# Sequence changes in an antibody Fv against a bacterial DUF2442 domain-containing protein

Target, DUF2442 domain-containing protein: MNPRVKDVKPNQDYTITLTFDNNEVKIFDMKPYLNKGIFEELNDINLFNTVKPFLGSIQWKNGQDLCPDTLYLDSKSLTKVSS
Starting antibody Fv, heavy and light variable chains: VH: EVQLVQSGAEVKKPGASVKVSCKASGYTFTSYYMSWVRQAPGQRLEWMGYINPSSGSTKYNEKFTGRVTITRDTSASTAYMELSSLRSEDTAVYYCARDNLDLDYEPLAIFAYWGQGTLVTVSS VL: DIQMTQSPSSLSASVGDRVTITCRASQDIDDLLNWYQQKPGKAPKLLLYYADILHSGVPSRFSGSGSGTDYTLTISSLQPEDFATYFCQQGYIDPATFGGGTKVEIK

Predicted structure:
Amino acid sequence: MNPRVKDVKPNQDYTITLTFDNNEVKIFDMKPYLNKGIFEELNDINLFNTVKPFLGSIQWKNGQDLCPDTLYLDSKSLTKVSS
Amino acid sequence: EVQLVQSGAEVKKPGASVKVSCKASGYTFTSYYMSWVRQAPGQRLEWMGYINPSSGSTKYNEKFTGRVTITRDTSASTAYMELSSLRSEDTAVYYCARDNLDLDYEPLAIFAYWGQGTLVTVSS
Amino acid sequence: DIQMTQSPSSLSASVGDRVTITCRASQDIDDLLNWYQQKPGKAPKLLLYYADILHSGVPSRFSGSGSGTDYTLTISSLQPEDFATYFCQQGYIDPATFGGGTKVEIK
Repeated sequence: MNPRVKDVKPNQDYTITLTFDNNEVKIFDMKPYLNKGIFEELNDINLFNTVKPFLGSIQWKNGQDLCPDTLYLDSKSLTKVSS
Repeated sequence: EVQLVQSGAEVKKPGASVKVSCKASGYTFTSYYMSWVRQAPGQRLEWMGYINPSSGSTKYNEKFTGRVTITRDTSASTAYMELSSLRSEDTAVYYCARDNLDLDYEPLAIFAYWGQGTLVTVSS
Repeated sequence: DIQMTQSPSSLSASVGDRVTITCRASQDIDDLLNWYQQKPGKAPKLLLYYADILHSGVPSRFSGSGSGTDYTLTISSLQPEDFATYFCQQGYIDPATFGGGTKVEIK
């Protein structure tokens, strides 16, 4: 079972930074979704910024959500090797 | 609107020092890492180091350790880069560049915002 | 330090052409590969980051692909304003390092 979202932070470029319950930090690009159905409202940055953790995934104020497995599998890891 | 405005061009002799400023506006200065990057004529870009503007903590490219000092003034929302013991090879355009993600994360060196550049010419 | 090798170093193409620029890292950089456009006398402009995430305001004719050590920038239909030098940069291991650049000239 993939890790679940415990925290989310919206970024100004319509990406979101996700912290999973195993402490992995990943970035997810929302831009491909912004022309699709219920997600079109999220082009309003004020609505986009309402995202919060919800039941192991995320949800926006107007009820938009995503599959938690999609969030984990399609995100980029923010792992950097410190020198 | 995020803006990074740098100090003007400098002409220096070998052995001197130069200090370039980078004034930030349009965001919370203490929330994002600031890097310095230079480009000598016809050469690739070189990362020089970064500063955490909240703590003042720095990291330098080992190539420049001992000659480069990066500082900030939080009340002026300004970062500074000082390069000492200048040589003709230090002739370059010097840029400040802000990291794309805030201080909650390791600085990933994703440079979405750049200053206009400051030409430093070192000649005898 | 991670060495970044770009190819070609320059190319000439016509408006409307598909242009492909490659970047190779000397070791795996876990997709933390960024692309920049730079015009003479100007600061670099971020085009893509994390290999394939398009930066806000960048036209959709720009795209990125690749993983591991091999990465590609593609311009699907070259426009007159795309005359510039393009370079890649890794952020995975300090110091961040840049490619040597690819100069794109329009015929």

The structures and binding effects described here are all computed, not measured, and only experiments could confirm them. Residues are numbered sequentially along each chain.

1. The starting design is the first incumbent. The first swap is light-chain p.Gly91Glu, in CDR-L3, where the glycine backbone hydrogen-bonds to target Lys80. The resulting design is a poorer predicted binder, and the incumbent stays. The model does not place Glu91 reliably, so its new contacts cannot be read. A negative charge should suit a lysine, so the likelier problem is size: glycine has no side chain, and glutamate may not fit in its place.

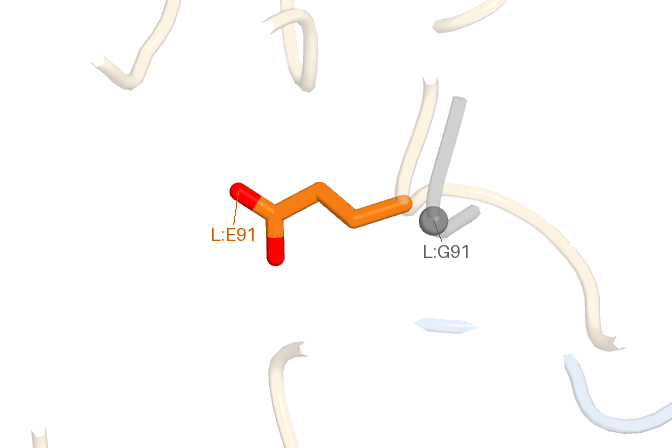
Light-chain p.Gly91Glu, with the old residue in gray and the new side chain in orange; no target residue, which would be blue, is close enough to be drawn. Each close-up shows one of several predicted models, with close polar atoms joined by dashes; only those that persist from model to model count as bonds in the text.

2. Light-chain p.Asp30Tyr changes a CDR-L1 residue that makes only slight contact with target Ser77 and Thr79. With tyrosine there, the design is a far poorer predicted binder than the incumbent, which is kept. The modelled position of Tyr30 is too uncertain to interpret. One plausible reading is that a bulky aromatic ring is hard to accommodate where a small side chain sat.

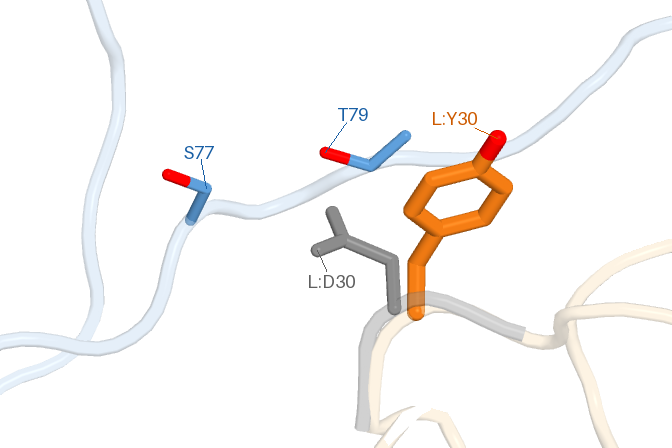
Light-chain p.Asp30Tyr near target Ser77 and Thr79.

3. This design combines heavy-chain p.Leu108Ile with light-chain p.Leu54Phe/p.Asp94Met. In the incumbent, Leu108 of CDR-H3 packs against target Leu78 and Lys80, Leu54 of CDR-L2 hydrogen-bonds to target Lys31 through its backbone, and Asp94 of CDR-L3 forms a salt bridge with target Lys80. Together the swaps give a poorer predicted binder, so none is carried forward. None of the new side chains is placed with confidence. Methionine cannot replace the charge of Asp94, which may contribute, but the effects of the swaps cannot be separated.

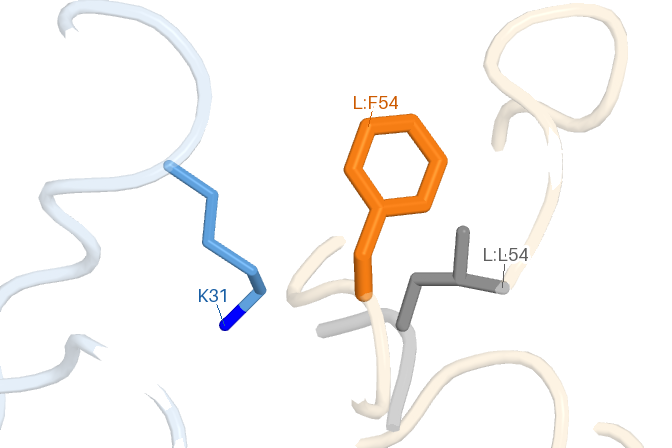
Light-chain p.Leu54Phe near target Lys31.

4. Light-chain p.Asp30Ser returns to the CDR-L1 position that lies close to target Ser77 and Thr79, where the incumbent's aspartate makes only slight contact. As a predicted binder, this design is about level with the incumbent, which remains in place. Ser30 keeps no lasting contact with the target. The small change fits a position where the aspartate was contributing little and the replacement is also small and polar.

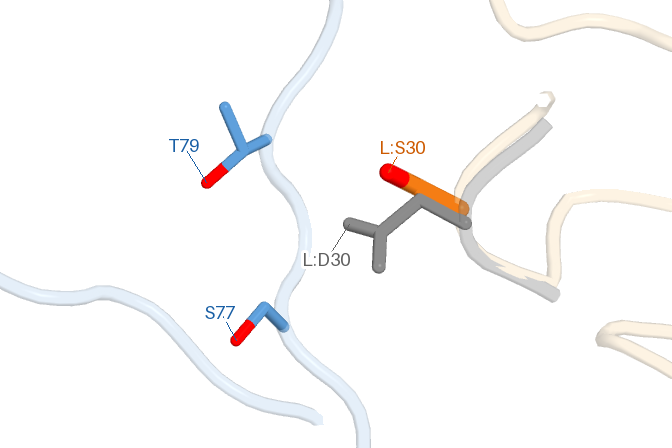
Light-chain p.Asp30Ser near target Ser77 and Thr79.

5. Light-chain p.Ser56Ala lies at the end of CDR-L2, where the serine only grazes target Asp13. The swap removes a hydroxyl group and leaves a small methyl side chain. The prediction hardly moves: this design is neither a clearly better nor a clearly poorer binder, and the incumbent is retained. Ala56 now packs against Asp13, but a methyl group offers little to a charged residue, which may be why the added contact brings no visible gain.

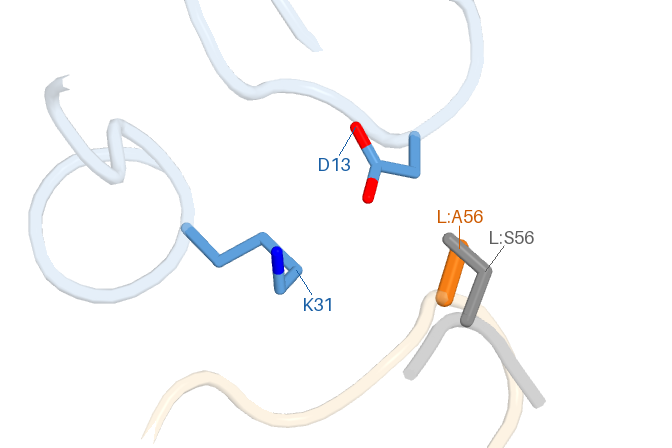
Light-chain p.Ser56Ala near target Asp13 and Lys31.

6. Heavy-chain p.Asp104Gly and light-chain p.Asp31Arg are made together. In the incumbent, Asp104 of CDR-H3 forms a salt bridge with target Lys9, and Asp31 of CDR-L1 forms another with target Lys76. The paired design is a far poorer predicted binder, and the incumbent stands. Neither new residue has a dependable modelled position. Charge offers a likely explanation: glycine removes a partner for Lys9, while arginine puts a positive charge near Lys76. The share due to each swap is unknown.

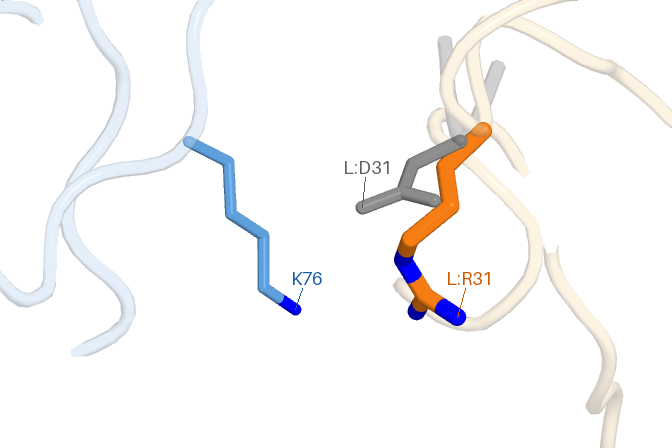
Light-chain p.Asp31Arg near target Lys76.

7. Here heavy-chain p.Glu106Tyr joins light-chain p.Asp30Asn/p.Ile93Val. Glu106, in CDR-H3, packs against target Lys80 and hydrogen-bonds to target Ser82; Asp30 touches target Ser77 and Thr79 lightly; and Ile93, in CDR-L3, packs against target Val81. Predicted binding is far poorer for this design, leaving the incumbent unchanged. The new contacts cannot be resolved. Losing the negative charge of Glu106 beside Lys80 is a possible cause, though the combination does not isolate it.

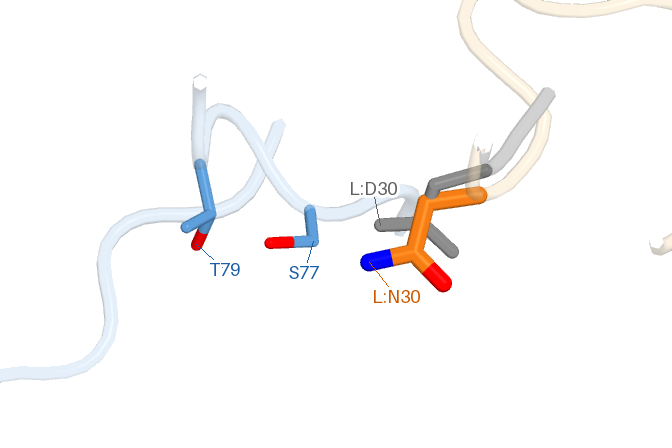
Light-chain p.Asp30Asn near target Ser77 and Thr79.

8. Heavy-chain p.Leu108Phe is a single swap in CDR-H3, at the leucine that packs against target Leu78 and Lys80. This design is a better predicted binder and becomes the incumbent. Phe108 keeps those contacts and also packs against target Thr79. Nearby, heavy-chain Tyr105 gains hydrogen bonds to target Asn11 and Thr17, while heavy-chain Leu101 loses its packing on Leu78. Light-chain Tyr50 gives up its packing on target Ile27, and its hydrogen bond moves from the backbone of Ser77 to that of Thr79. The larger, aromatic side chain probably covers more of this surface than leucine did.

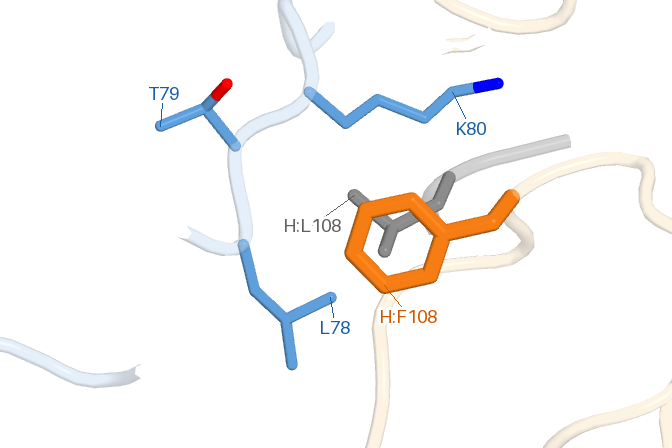
Heavy-chain p.Leu108Phe near target Leu78, Thr79 and Lys80.

9. The next design carries heavy-chain p.Phe108Tyr and light-chain p.Asp52Tyr/p.Leu54Lys. Phe108 packs against target Leu78, Thr79 and Lys80; Asp52, in CDR-L2, forms a salt bridge with target Lys76; and Leu54 hydrogen-bonds to target Lys31 through its backbone. The combination is a far poorer predicted binder, so the incumbent keeps Phe108, Asp52 and Leu54. Tyr108 retains the packing and adds a hydrogen bond to the backbone of Leu78, and Lys54 retains the backbone bond. Tyr52 packs against Lys76 but cannot form the salt bridge, a likely part of the loss. Heavy-chain Asn100 and Tyr105 also lose hydrogen bonds, to Asp13 and to Asn11 and Thr17 respectively. No single swap can be blamed.

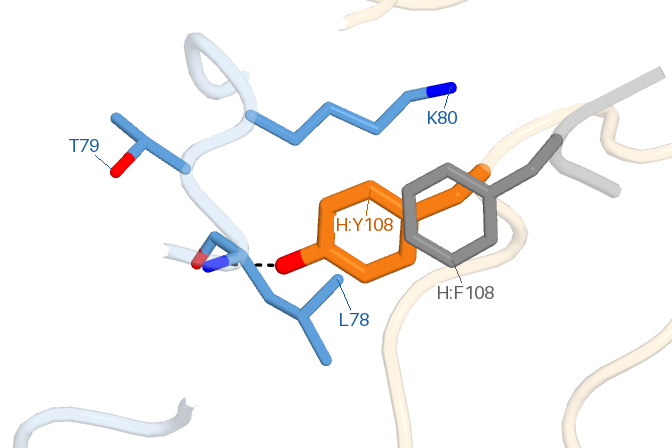
Heavy-chain p.Phe108Tyr near target Leu78, Thr79 and Lys80.

10. Heavy-chain p.Tyr32Gly, in CDR-H1, replaces a tyrosine that has only a light contact with target Gln12. This design is a far poorer predicted binder than the incumbent, which is unchanged. No trustworthy placement is available for Gly32. The swap removes an entire aromatic, polar side chain, but the slight contact it made with the target does not explain so large an effect.

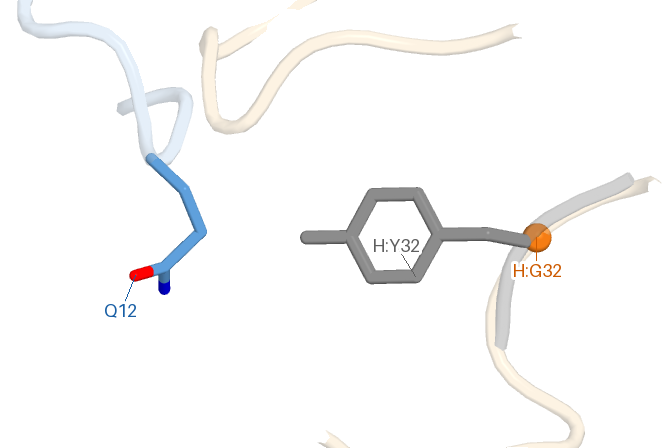
Heavy-chain p.Tyr32Gly, laid onto the earlier design's pose, near target Gln12.

11. Heavy-chain p.Glu106Gln is paired with light-chain p.Asp94Gln. In the incumbent, Glu106 packs against target Lys80, and Asp94 forms a salt bridge with the same lysine. The double swap makes a far poorer predicted binder, and both acids are kept in the incumbent. The model leaves the contacts of both glutamines unresolved. Glutamine is polar but uncharged, so the design probably loses attraction to Lys80; how much each position matters remains open.

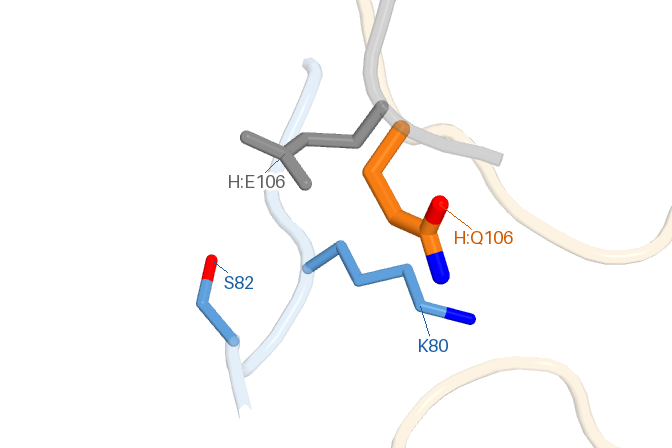
Heavy-chain p.Glu106Gln, laid onto the earlier design's pose, near target Lys80 and Ser82.

12. Light-chain p.Leu32Gln/p.Tyr49Ser/p.Ile53Phe spans CDR-L1, the framework and CDR-L2. Leu32 brushes target Thr79, Tyr49 hydrogen-bonds to target Asp13, and Ile53 packs against target Asp29. This design is a far better predicted binder and replaces the incumbent, with all of its swaps carried forward. Gln32 hydrogen-bonds to the backbone of Thr79, while Ser49 has no stable target contact. Phe53 packs against target Thr15, Ile27, Phe28, Asp29 and Lys76. Elsewhere, Leu54 loses its backbone bond to Lys31 and light-chain Tyr92 its packing on Lys80. The broader contact of the larger Phe53 may help, but the gain belongs to the set.

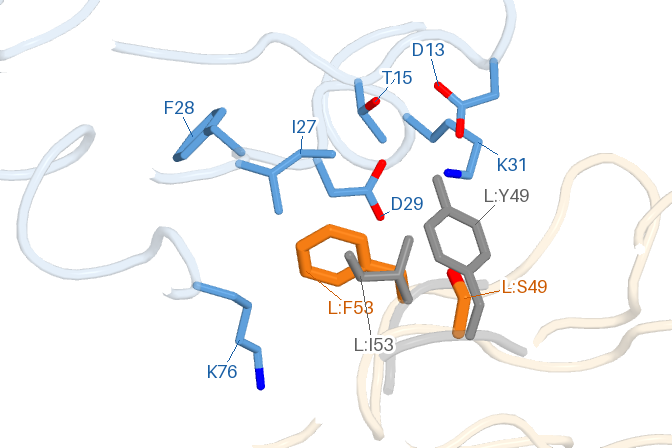
Light-chain p.Ile53Phe/p.Tyr49Ser near target Asp13, Thr15, Ile27, Phe28, Asp29, Lys31 and Lys76.

13. Heavy-chain p.Asn100His is a single swap in CDR-H3. Asn100 packs against target Asp13 and hydrogen-bonds to it. With histidine, the design is a far poorer predicted binder, and the incumbent retains asparagine. The model gives no clear position for His100. Histidine can also form hydrogen bonds, so its larger ring may be what does not suit this spot, though the contacts cannot settle the matter.

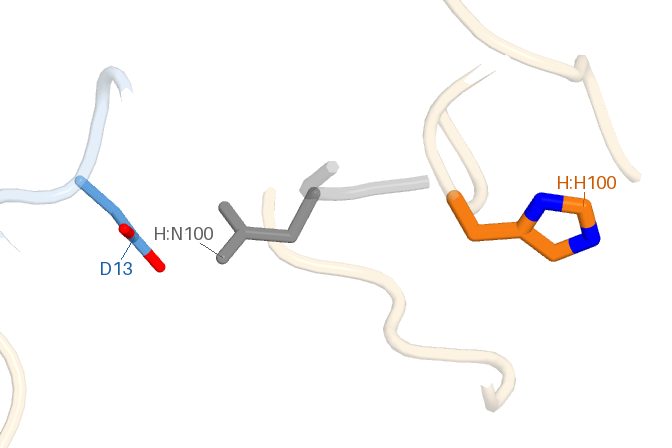
Heavy-chain p.Asn100His, laid onto the earlier design's pose, near target Asp13.

14. Heavy-chain p.Leu101Phe is combined with light-chain p.Ser49Tyr, which restores the original framework tyrosine. Leu101, in CDR-H3, packs against target Asn11, whereas Ser49 has no stable target contact. The pair yields a better predicted binder, which becomes the incumbent. Phe101 packs against Asn11, Asp13 and Ile27, and Tyr49 hydrogen-bonds to Asp13 and Lys31. The hydrogen bond of light-chain Asp30 shifts from Thr79 to Ser77, while Asn100 and Phe108 lose some packing, on Asp13 and Thr79 respectively. The larger side chains probably fill more of the interface, but their separate contributions are unknown.

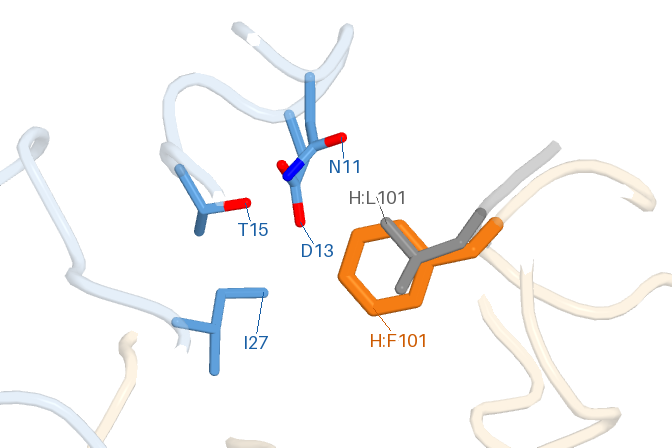
Heavy-chain p.Leu101Phe near target Asn11, Asp13, Thr15 and Ile27.

15. Heavy-chain p.Asp104Leu changes the CDR-H3 aspartate that forms a salt bridge with target Lys9. On its own, this swap gives a poorer predicted binder, and the incumbent keeps Asp104. Leu104 makes only a marginal contact with Lys9. The likely reason is the loss of charge pairing, since leucine's nonpolar side chain cannot balance the lysine.

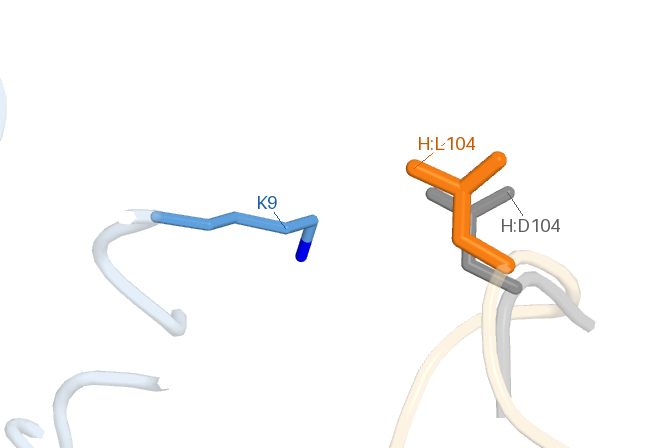
Heavy-chain p.Asp104Leu near target Lys9.

The overall best is the design from paragraph 14, a far better predicted binder than the starting design. It differs from the start by heavy-chain p.Leu101Phe/p.Leu108Phe and light-chain p.Leu32Gln/p.Ile53Phe.

Final antibody Fv, heavy and light variable chains: VH: EVQLVQSGAEVKKPGASVKVSCKASGYTFTSYYMSWVRQAPGQRLEWMGYINPSSGSTKYNEKFTGRVTITRDTSASTAYMELSSLRSEDTAVYYCARDNFDLDYEPFAIFAYWGQGTLVTVSS VL: DIQMTQSPSSLSASVGDRVTITCRASQDIDDQLNWYQQKPGKAPKLLLYYADFLHSGVPSRFSGSGSGTDYTLTISSLQPEDFATYFCQQGYIDPATFGGGTKVEIK

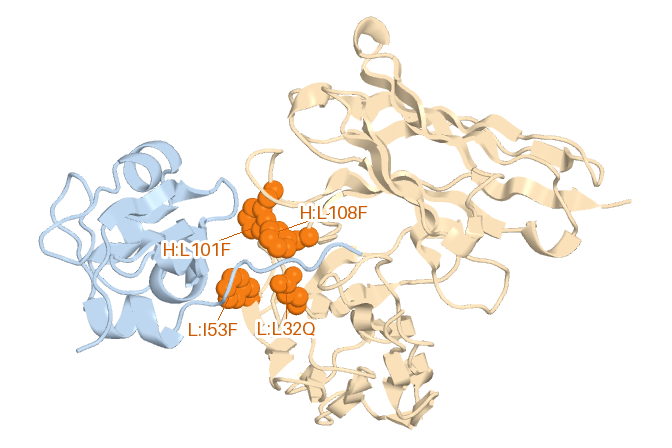
The whole final complex, with the target in pale blue, the binder in pale orange and the side chains that differ from the start shown as orange spheres.

**What this target wants from a binder**

The predictions favor acids facing the target's lysines. Heavy-chain Asp104 has the clearest support: it pairs with Lys9, and leucine alone weakens predicted binding. Light-chain Asp31 and Asp52 pair with Lys76, light-chain Asp94 pairs with Lys80, and heavy-chain Glu106 packs against Lys80. Replacing these acids accompanies poorer predictions, but always within combinations, so their individual weights are uncertain.

Aromatic side chains suit the surface between the charged sites. At heavy-chain position 108, phenylalanine is predicted to be better than leucine in a direct comparison; isoleucine and tyrosine appear only in poorer combinations. Phenylalanine at heavy-chain 101 and light-chain 53 is also favored, as is glutamine at light-chain 32, although each arrived with other swaps. Light-chain Tyr49 contacts Asp13 and Lys31, but its own effect is likewise unresolved.

Heavy-chain Asn100 and Tyr32 are best kept, given the large predicted losses with histidine and glycine. Light-chain Gly91 appears to need its small size. Light-chain position 30 accepts serine about as well as aspartate in the starting design, but not tyrosine, and position 56 tolerates serine or alanine there. The main things to avoid are losing acids beside lysines, placing positive charge near Lys76, and adding bulk at light-chain positions 30 or 91.